Side-chain requirements of a minibinder against an actinomycete phosphatase domain

The target, a tyrosine-specific protein phosphatase domain-containing protein from Actinomycetes, poses a problem of mixed chemistry. The site consists mostly of loops in which acidic and basic side chains lie among aromatic and aliphatic ones, so a binder must cover nonpolar surface while accommodating charges of both signs. All structures and binding outcomes here are computational estimates, and none has been measured.

Target sequence: MSLLDDDPYLCHVCDGRRPAMDECSACAGRGRITSIGFVGTPWDEVAPGLWVGGHDYVDEAVGAGVQRAVVRDEFDVVVSLFSREGHGPDASVEHHAHRMPDARLEEEDLADVDRLARVVAARLDEGKRVLVRCQAGLNRSSLVAALALVHRGLAPQEAIDAIRAGRSPNCLFNRSFAAHVLARAAATS

Starting binder, 67 residues: SEKEKRLKKFIDLLKELLKDFLEEREMIIERTKKRKNPKRLQRNLENLFEKYYSRFQFIIEQYIKNQ

Computed backbone of the complex, before any changes:
């Protein structure tokens, strides 16, 4: 597979076919996922003890526009694939910060993703509450979270499905990230 | 005043989002230029721009609607 030919933002639902606007709610007929807006919650539990979140959210019921997801001590461990000042967590909380872009990743970033996923899996095995977050809480954080679930015994597609069901059907809309998770089945079967 | 607080929040959101965009843009350039892969670089930057453009639009529209 040529990395030069793949568009990671090609719509994961319609595969870029550009159906009528109301036939693909993920991309509204555009064929690509580049304008998803904001998730309605700061973080969501996608598996027991495992939470996926972002830094910004919009709760339509509140009507206050863009709101900040600020972590204090709600979680035992926080992994941040994106970070800003003022979003926590508290100094006493175990925090792993590894900034990376929401794009097709290079080998060094993928190695950090795989290492962080093992950390998350280990902390979940210890019974800890773990938040994995990035900016939007859709791609980078879901990639790490999905790989952690695979380490804990879920099939790769089951891990992706759990994250989408728990937070957003558009989690892992970056096709190169979803492909990285699915390749783990090929390597371990 | 409430209007002044709302304007300050709006400006702070825009500044924060601009900083996010510029930092992510720099990461993409740095990581991708090592591979000398101009097509991947161009695609990554186009995707980044489209993502942030839509978020800027959302913030501006919300501010206008709430005035």
């Amino acid at each position: 597979m040529s990395l030069l030919d793949d568009d990671p933002y090609l719509c994961h639902v319609c595969d870029g076919r550009r159906p009528a606007m109301d036939e693909c709610s993920a991309c509204a007929g555009r064929g690509r996922i580049t304008s998803i807006g904001f998730v309605g919650t700061p973080w969501d539990e996608v598996a027991p003890g495992l939470w996926v979140g972002g830094h910004d959210y919009v709760d339509e019921a509140v009507g206050a526009g863009v709101q900040r997801a600020v972590v204090r001590d709600e979680f035992d461990v926080v992994v941040s694939l994106f970070s800003r000042e003022g979003h926590g967590p508290d100094a006493s909380v175990e925090h792993h910060a590894h900034r990376m872009p929401d794009a097709r990743l290079e080998e060094e970033d993928l190695a950090d993703v795989d290492r962080l996923a093992r950390v998350v899996a280990a902390r979940l095995d210890e019974g800890k509450r773990v938040l994995v977050r990035c900016q939007a809480g859709l791609n980078r954080s879901s990639l790490v979270a999905a790989l952690a679930l695979v380490h804990r015994g879920l099939a790769p597609q089951e891990a992706i499905d759990a994250i989408r069901a728990g937070r957003s059907p558009n989690c892992l809309f970056n096709r190169s990230f979803a492909a990285h998770v699915l390749a783990r089945a090929a390597a371990t079967s | 005043s409430e209007k002044e607080k709302r304007l300050k929040k709006f400006i702070d959101l825009l500044k924060e989002l601009l900083k996010d965009f510029l930092e992510e843009r720099e990461m993409i350039i740095e990581r991708t230029k090592k591979r000398k892969n101009p097509k991947r670089l161009q695609r990554n930057l186009e995707n980044l721009f489209e993502k942030y453009y839509s978020r800027f639009q959302f913030i501006i529209e919300q501010y206008i609607k709430n005035q």

The binder presents two helices joined by a loop. In the starting model, helix 1 runs from target Val66 past Arg84 to the target segment spanning Arg99 to Ala103, while helix 2 passes target Arg104, Arg32 and Phe38. Each candidate carries several binder substitutions and is compared with the parent sequence, the best design up to that point.

Carrying L13F/R35S/E50K, the complex is predicted to be more stable than with the starting binder. On helix 1, Leu13 touches only target Val66, whereas the broader Phe13 also reaches Phe38 and Asp56. Ser35, in the loop, gives up salt bridges to target Glu106 and Glu108. On helix 2, Lys50 abandons target Arg32 and Thr34 to lie against Pro8 and Tyr9. The pose shifts, and binder Asn44 gains a hydrogen bond to the backbone of target Arg104. Better packing may outweigh the lost ion pairs, though the contributions cannot be separated. This candidate becomes the parent sequence.

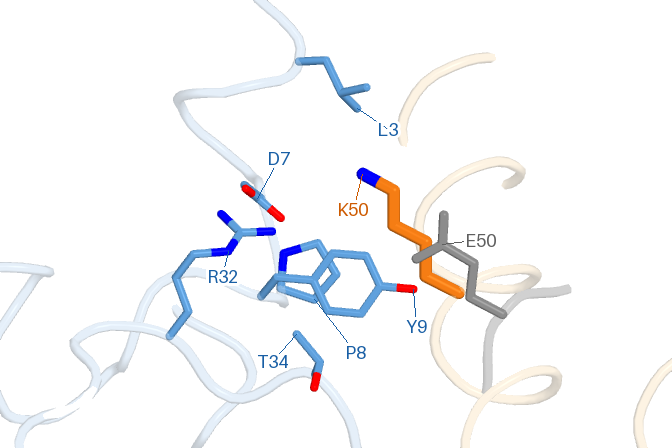
E50K near target Pro8, Tyr9, Arg32 and Thr34, with the old side chain gray, the new one orange and target residues blue. These views use one predicted model apiece and draw its polar contacts as dashes; the discussion ignores those that don't recur across predictions.

S35A/K50R/S54G leaves predicted affinity about where it is. Ala35 rests on target Glu106, and Arg50 keeps the packing on Pro8 and Tyr9 while adding a hydrogen bond to the Pro8 backbone. Gly54, on helix 2, loses the bond to target Ile36 but reaches target Ser35 through its own backbone. These look like even exchanges, and the parent sequence stays.

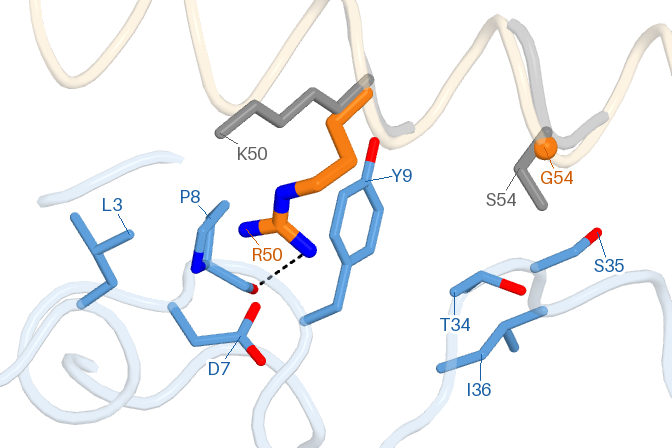
K50R/S54G beside target Pro8, Tyr9, Ser35 and Ile36.

The calculation places E24A/K34R/R40S/R55V far below the parent sequence. Glu24, on helix 1, packs on target Pro101 and hydrogen-bonds to the Asp102 backbone, neither of which alanine sustains. Arg34 in the loop and Ser40 on helix 2 lack their predecessors' salt bridges to target Glu108 and Glu106, respectively. Val55, on helix 2, still meets target Phe38 but cannot bond to Gln135. The loss may be cumulative, since polar contacts disappear at every altered position.

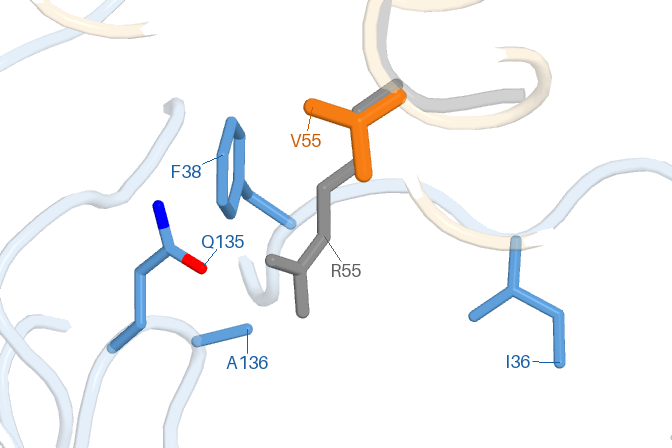
R55V among target Ile36, Phe38, Gln135 and Ala136.

Between F13I/R31M/N37L/N66H and the parent sequence, predicted binding strongly favors the parent. The variant has no reliable docking position, so only the former contacts can be described. Phe13 covers the patch around target Phe38, and Arg31, on helix 1, bonds to the target Arg99 backbone and pairs with Asp109, a charged role that methionine cannot fill. Binder Asn37 has no steady partner and Asn66 rests on target Gly63, which makes positions 13 and 31 the likelier causes.

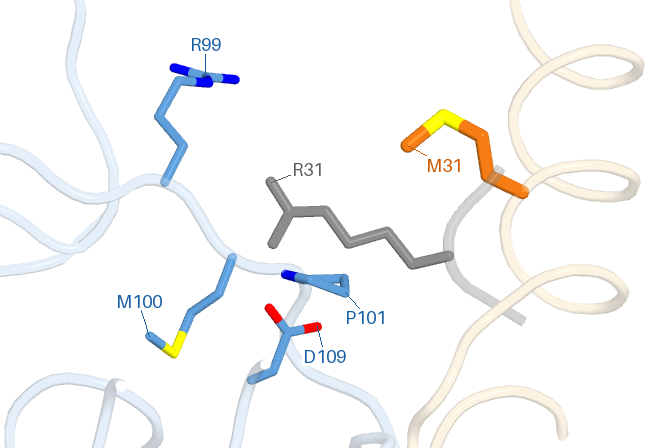
R31M near target Arg99, Pro101 and Asp109, with the variant laid onto the parent's pose.

The predicted outcome of E16L/K39T/R43M for target engagement is essentially no change. Leu16, on helix 1, still packs on target Arg84, shedding the salt bridges to Arg68 and Arg84 along with an unfavorable approach to Asp56. Those electrostatic effects may cancel. On helix 2, position 39 has no steady contact before or after, and Met43 settles against target Asp6 without evident benefit. The parent sequence is kept.

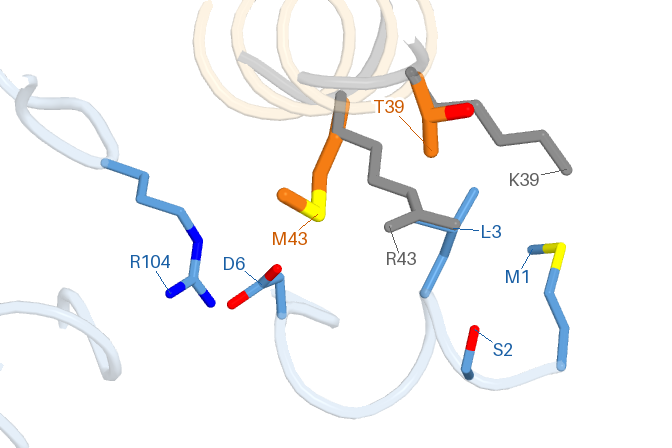
R43M/K39T near target Leu3, Asp6 and Arg104.

Within the binder, D20Y/E23F/R40D/K50I decreases predicted affinity. Asp20 and Glu23, on helix 1, form salt bridges with target Arg84 and Arg99, respectively. The aromatic replacements pack on those arginines, and Tyr20 hydrogen-bonds to Arg84, but neither supplies a countercharge. Asp40 now attracts target Arg104 and opposes Glu106, while Ile50 preserves the packing on Pro8 and Tyr9. Added bulk appears to be poor compensation for the helix 1 carboxylates.

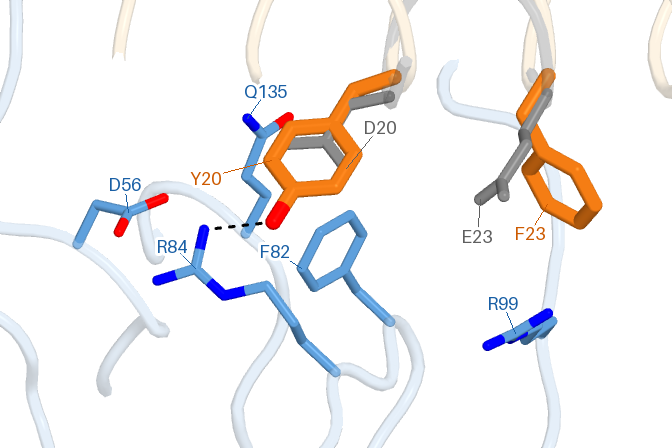
D20Y/E23F facing target Phe82, Arg84, Arg99 and Gln135.

With R6L/E16Q/E24W/N44E, the modelled complex is much less stable than the parent's. Leu6, on helix 1, finds target Ala64, and Gln16 stays on Arg84 without salt bridges. Trp24 spreads over target Phe82 and Arg99 to Pro101, but the Asp102 backbone bond disappears and binder Met27 loses its hold on Arg99 and Met100. Glu44, on helix 2, forfeits the bond to the target Arg104 backbone. A larger footprint seemingly cannot replace well-placed hydrogen bonds.

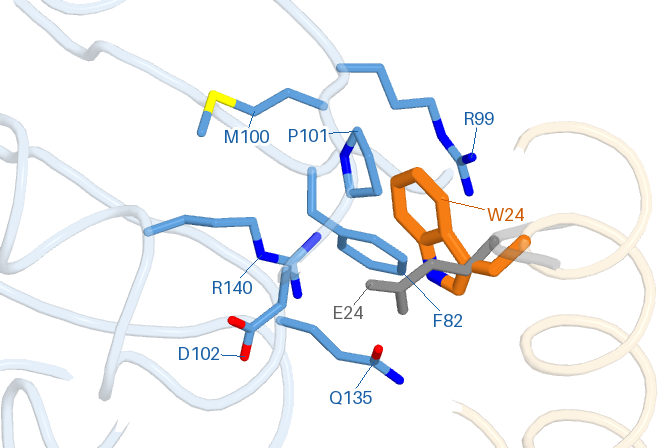
E24W against target Phe82, Arg99, Met100, Pro101 and Asp102.

F13I/D20S/S35L/Q62M sharply weakens predicted affinity. Ile13 reaches only target Val66, much like the original leucine. Ser20 remains on target Phe82 but loses the Arg84 salt bridge and Gln135 hydrogen bond. Met62, on helix 2, largely withdraws from target Val58 and Glu60. The new packing of Leu35 on target Glu106 apparently does little to offset these losses.

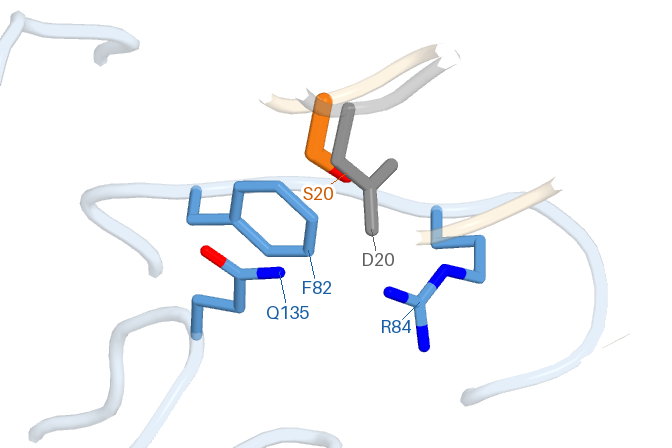
D20S near target Phe82, Arg84 and Gln135.

In the computed comparison, R6I/F13V/E16M/K34Q falls below the parent sequence. Ile6 makes no steady contact, Met16 keeps packing on target Arg84 without salt bridges, and Gln34 releases target Glu108. Val13 retreats to target Val66, and binder Arg55 also leaves Phe38. Because a nonpolar residue at position 16 was tolerated earlier, uncovering target Phe38 is a plausible cause, perhaps together with the lost loop salt bridge.

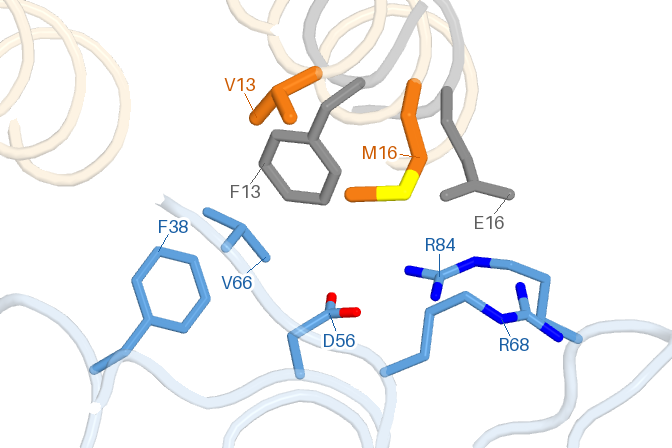
E16M/F13V near target Phe38, Asp56, Val66, Arg68 and Arg84.

Set against E24R/M27D/T32I, the parent sequence holds a large advantage in predicted binding. No dependable pose emerges for the variant. In the parent, Thr32 only grazes target Glu106, but Glu24 and Met27 together cover the target stretch from Arg99 to Asp102. Reversing one charge and placing another on a packing surface could disrupt this part of helix 1, although no model confirms it.

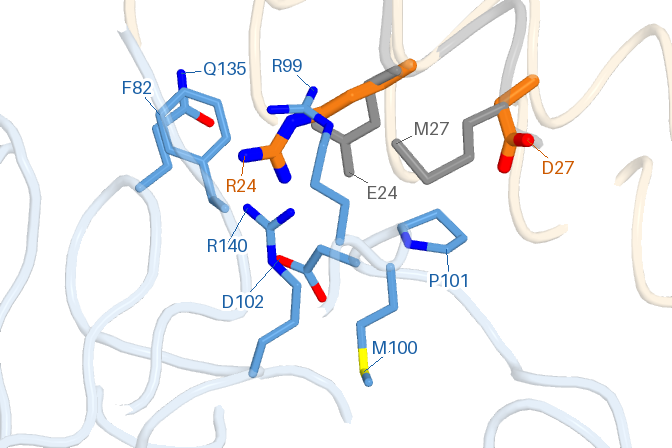
E24R/M27D beside target Arg99 to Asp102, with the variant laid onto the parent's pose.

For E24D/K51E/S54W, the predicted result is a large loss of engagement. The shorter Asp24 pairs with target Arg99 instead of contacting Pro101 and Asp102, so charge alone does not preserve the glutamate's contacts. On helix 2, Glu51 turns a salt bridge with target Asp102 into a like-charge encounter. Trp54 packs widely across target Tyr9, Ile33 to Ile36 and Phe173, yet this does not rescue the combination.

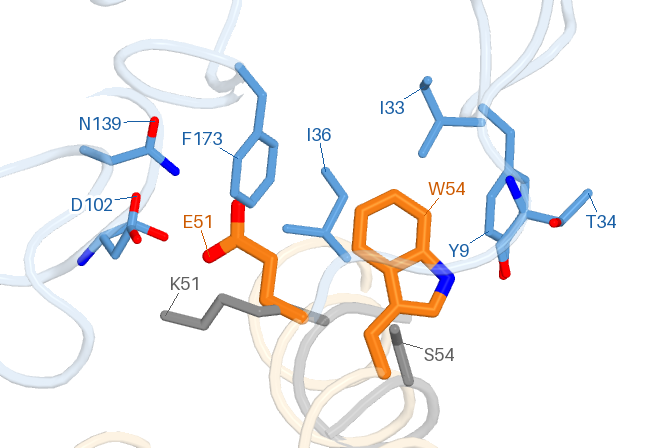
S54W/K51E among target Tyr9, Thr34, Ile36, Asp102 and Phe173.

Introducing E24Y/R43V/K50E greatly decreases the binder's expected affinity. Tyr24 packs on target Phe82 and Arg99 to Pro101 and hydrogen-bonds to Arg99, but again the Asp102 backbone bond is missing. Val43 touches target Asp7, and Glu50 restores the original salt bridge with Arg32. Meanwhile, binder Phe13 loses target Phe38. Every candidate altered at position 24 has fared much worse, which implicates the glutamate without isolating it.

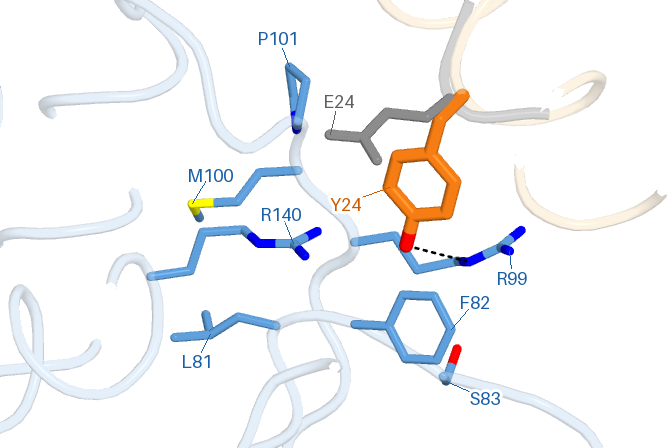
E24Y against target Phe82, Arg99, Met100 and Pro101.

The complex carrying I28V/F58V/I59V/N66P is computed to be about as stable as the parent's. Val28, on helix 1, keeps target Pro101 but loses Ala103. On helix 2, binder Val58 and Val59 both stay on target Phe38 while releasing target Val58 and Val66, respectively, and Pro66 leaves Gly63. Binder Gln62 gains a hydrogen bond to target Glu60. The outer contacts seem dispensable here, and the parent sequence is retained.

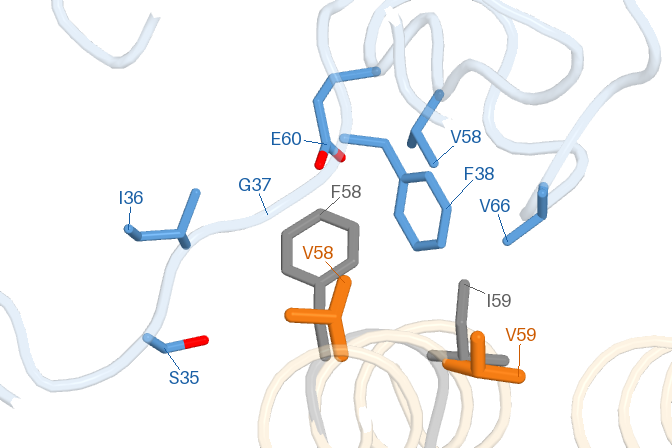
F58V/I59V near target Gly37, Phe38, Val58 and Val66.

Y52L/I59R/Q62K, all on helix 2, markedly weakens predicted affinity. Leu52 has no hydroxyl to maintain the hydrogen bond to target Gln135. Arg59 puts a charge where isoleucine covered target Phe38 and Val66, and scarcely touches the target. Lys62 gains a salt bridge to target Glu60, but binder Lys65 loses its own, so that apparent gain is probably just a change of partner.

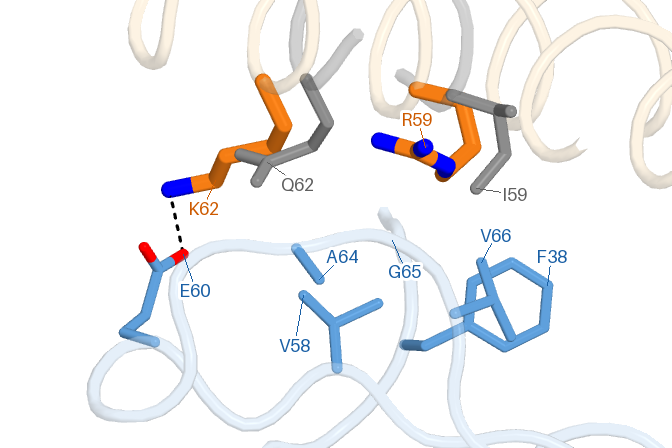
I59R/Q62K near target Phe38, Val58, Glu60 and Val66.

Modelling puts E16H/R31L/N44Q far beneath the parent sequence. The pose shifts, with His16 lying on target Val66 instead of Arg84. Leu31 packs on target Met100 but loses the Asp109 salt bridge and Arg99 backbone bond, while Gln44 trades the Arg104 backbone bond for contact with Pro101. Binder Glu23 switches from target Arg99 to Arg84. The lost polar contacts may be what holds the helices in register.

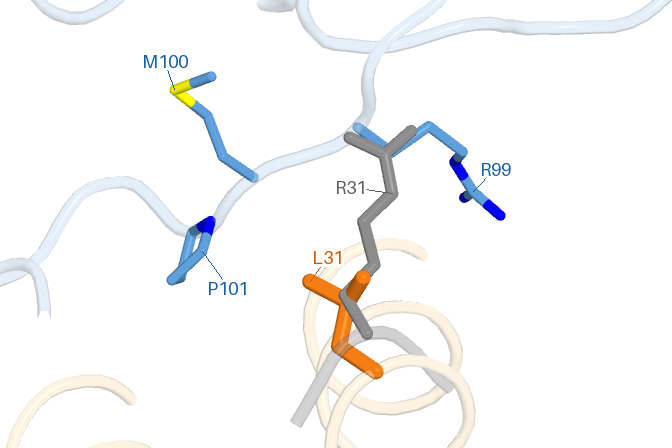
R31L near target Arg99, Met100 and Pro101, with the parent binder laid onto the new pose.

Between E16Q/R40V/R55Y/N66S and the parent sequence, predicted binding favors the variant. Gln16 stays on target Arg84, losing its salt bridges but no longer crowding Asp56 with a negative charge. Val40 likewise packs on target Arg104 without repulsion, at the cost of the Glu106 salt bridge. Tyr55 keeps contact with target Phe38 but drops the Gln135 bond, and Ser66 only brushes Gly63. Binder Asn44 gains packing on target Arg104, and Gln62 bonds to Glu60. Relief of like-charge contacts and aromatic packing may both contribute, though neither is isolated. This candidate becomes the parent sequence.

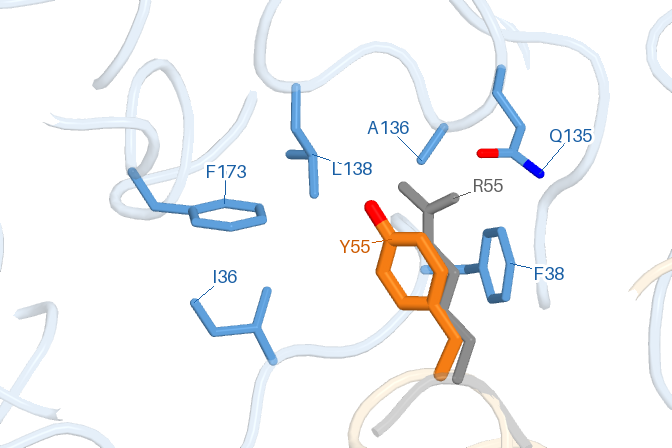
R55Y among target Ile36, Phe38, Gln135, Leu138 and Phe173.

N44V/K51R/Y55R produces a large predicted loss of engagement. Val44 cannot make the hydrogen bond to the target Arg104 backbone. Arg51 bonds to the backbone of target Asp102 and packs on Phe173 and Asn174, while the Asp102 salt bridge passes to Arg55, which now lies near the positive target Arg140. Binder Val40 and Tyr52 lose target Arg104 and Gln135, respectively. Since Arg55 served in earlier parents, its return alone is unlikely to explain so large a drop.

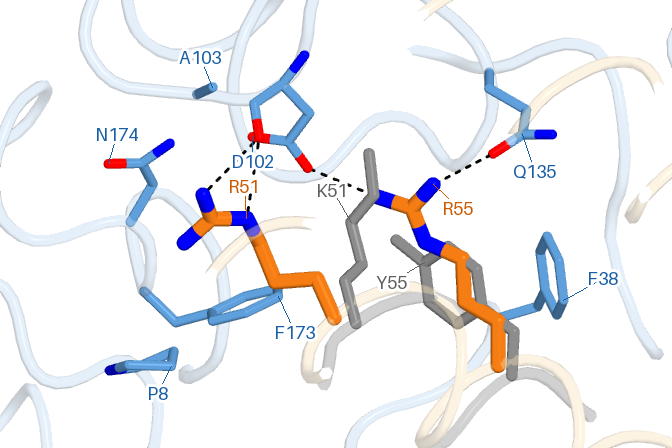
K51R/Y55R near target Phe38, Asp102, Gln135, Phe173 and Asn174.

Within the binder, M27L/K51W/I59S does not appreciably alter predicted affinity. Leu27 covers target Arg99 to Pro101 as methionine does. Trp51 exchanges both the Asp102 salt bridge and the Arg140 repulsion for packing on target Ile36 and Phe173. Ser59 barely reaches target Phe38 and Val66. Binder Glu24 leaves target Pro101 but pairs with Arg99 and Arg140, which may help balance the losses. The parent sequence stands.

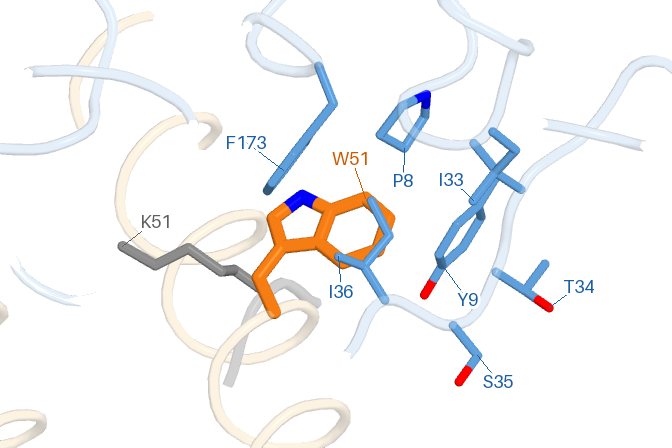
K51W among target Tyr9, Ser35, Ile36 and Phe173.

The best design overall combines L13F/R35S/E50K with E16Q/R40V/R55Y/N66S. Its interface is modelled with confidence, and it is predicted to bind far better than the starting binder.

Final sequence: SEKEKRLKKFIDFLKQLLKDFLEEREMIIERTKKSKNPKVLQRNLENLFKKYYSYFQFIIEQYIKSQ

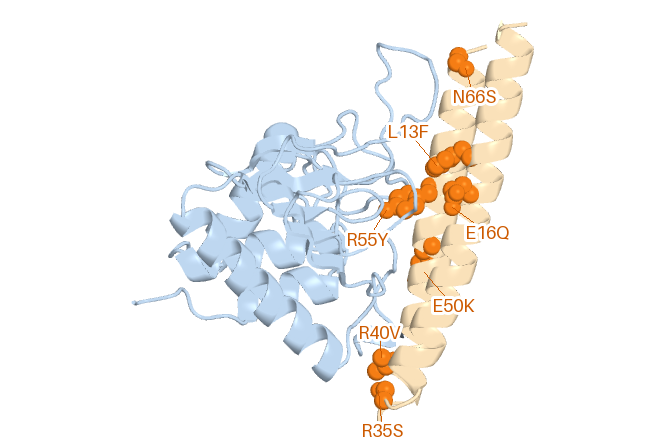
The final complex, with the target pale blue, the binder pale orange and side chains that differ from the start as orange spheres.

Although no substitution is tested alone, the predictions favor nonpolar cover around target Phe38 and Val66, supplied by aromatic binder residues at 13 and 55, with smaller side chains tolerated at 58 and 59. Along helix 1, they favor carboxylates at 20 and 23 facing target Arg84 and Arg99, glutamate specifically at 24, methionine or leucine at 27 over target Pro101, and arginine at 31 for target Asp109. On helix 2, they favor Asn44 for the target Arg104 backbone, lysine or arginine at 50 against target Pro8, lysine or tryptophan at 51 against target Phe173, and Tyr52 for target Gln135. Neutral residues appear to suit positions 16 and 40, where the target presents both charges together. The predictions disfavor shrinking Phe13, introducing charge at 27 or 59, placing an acid at 51, and trading the polar contacts of 20, 24, 31 or 44 for bulk.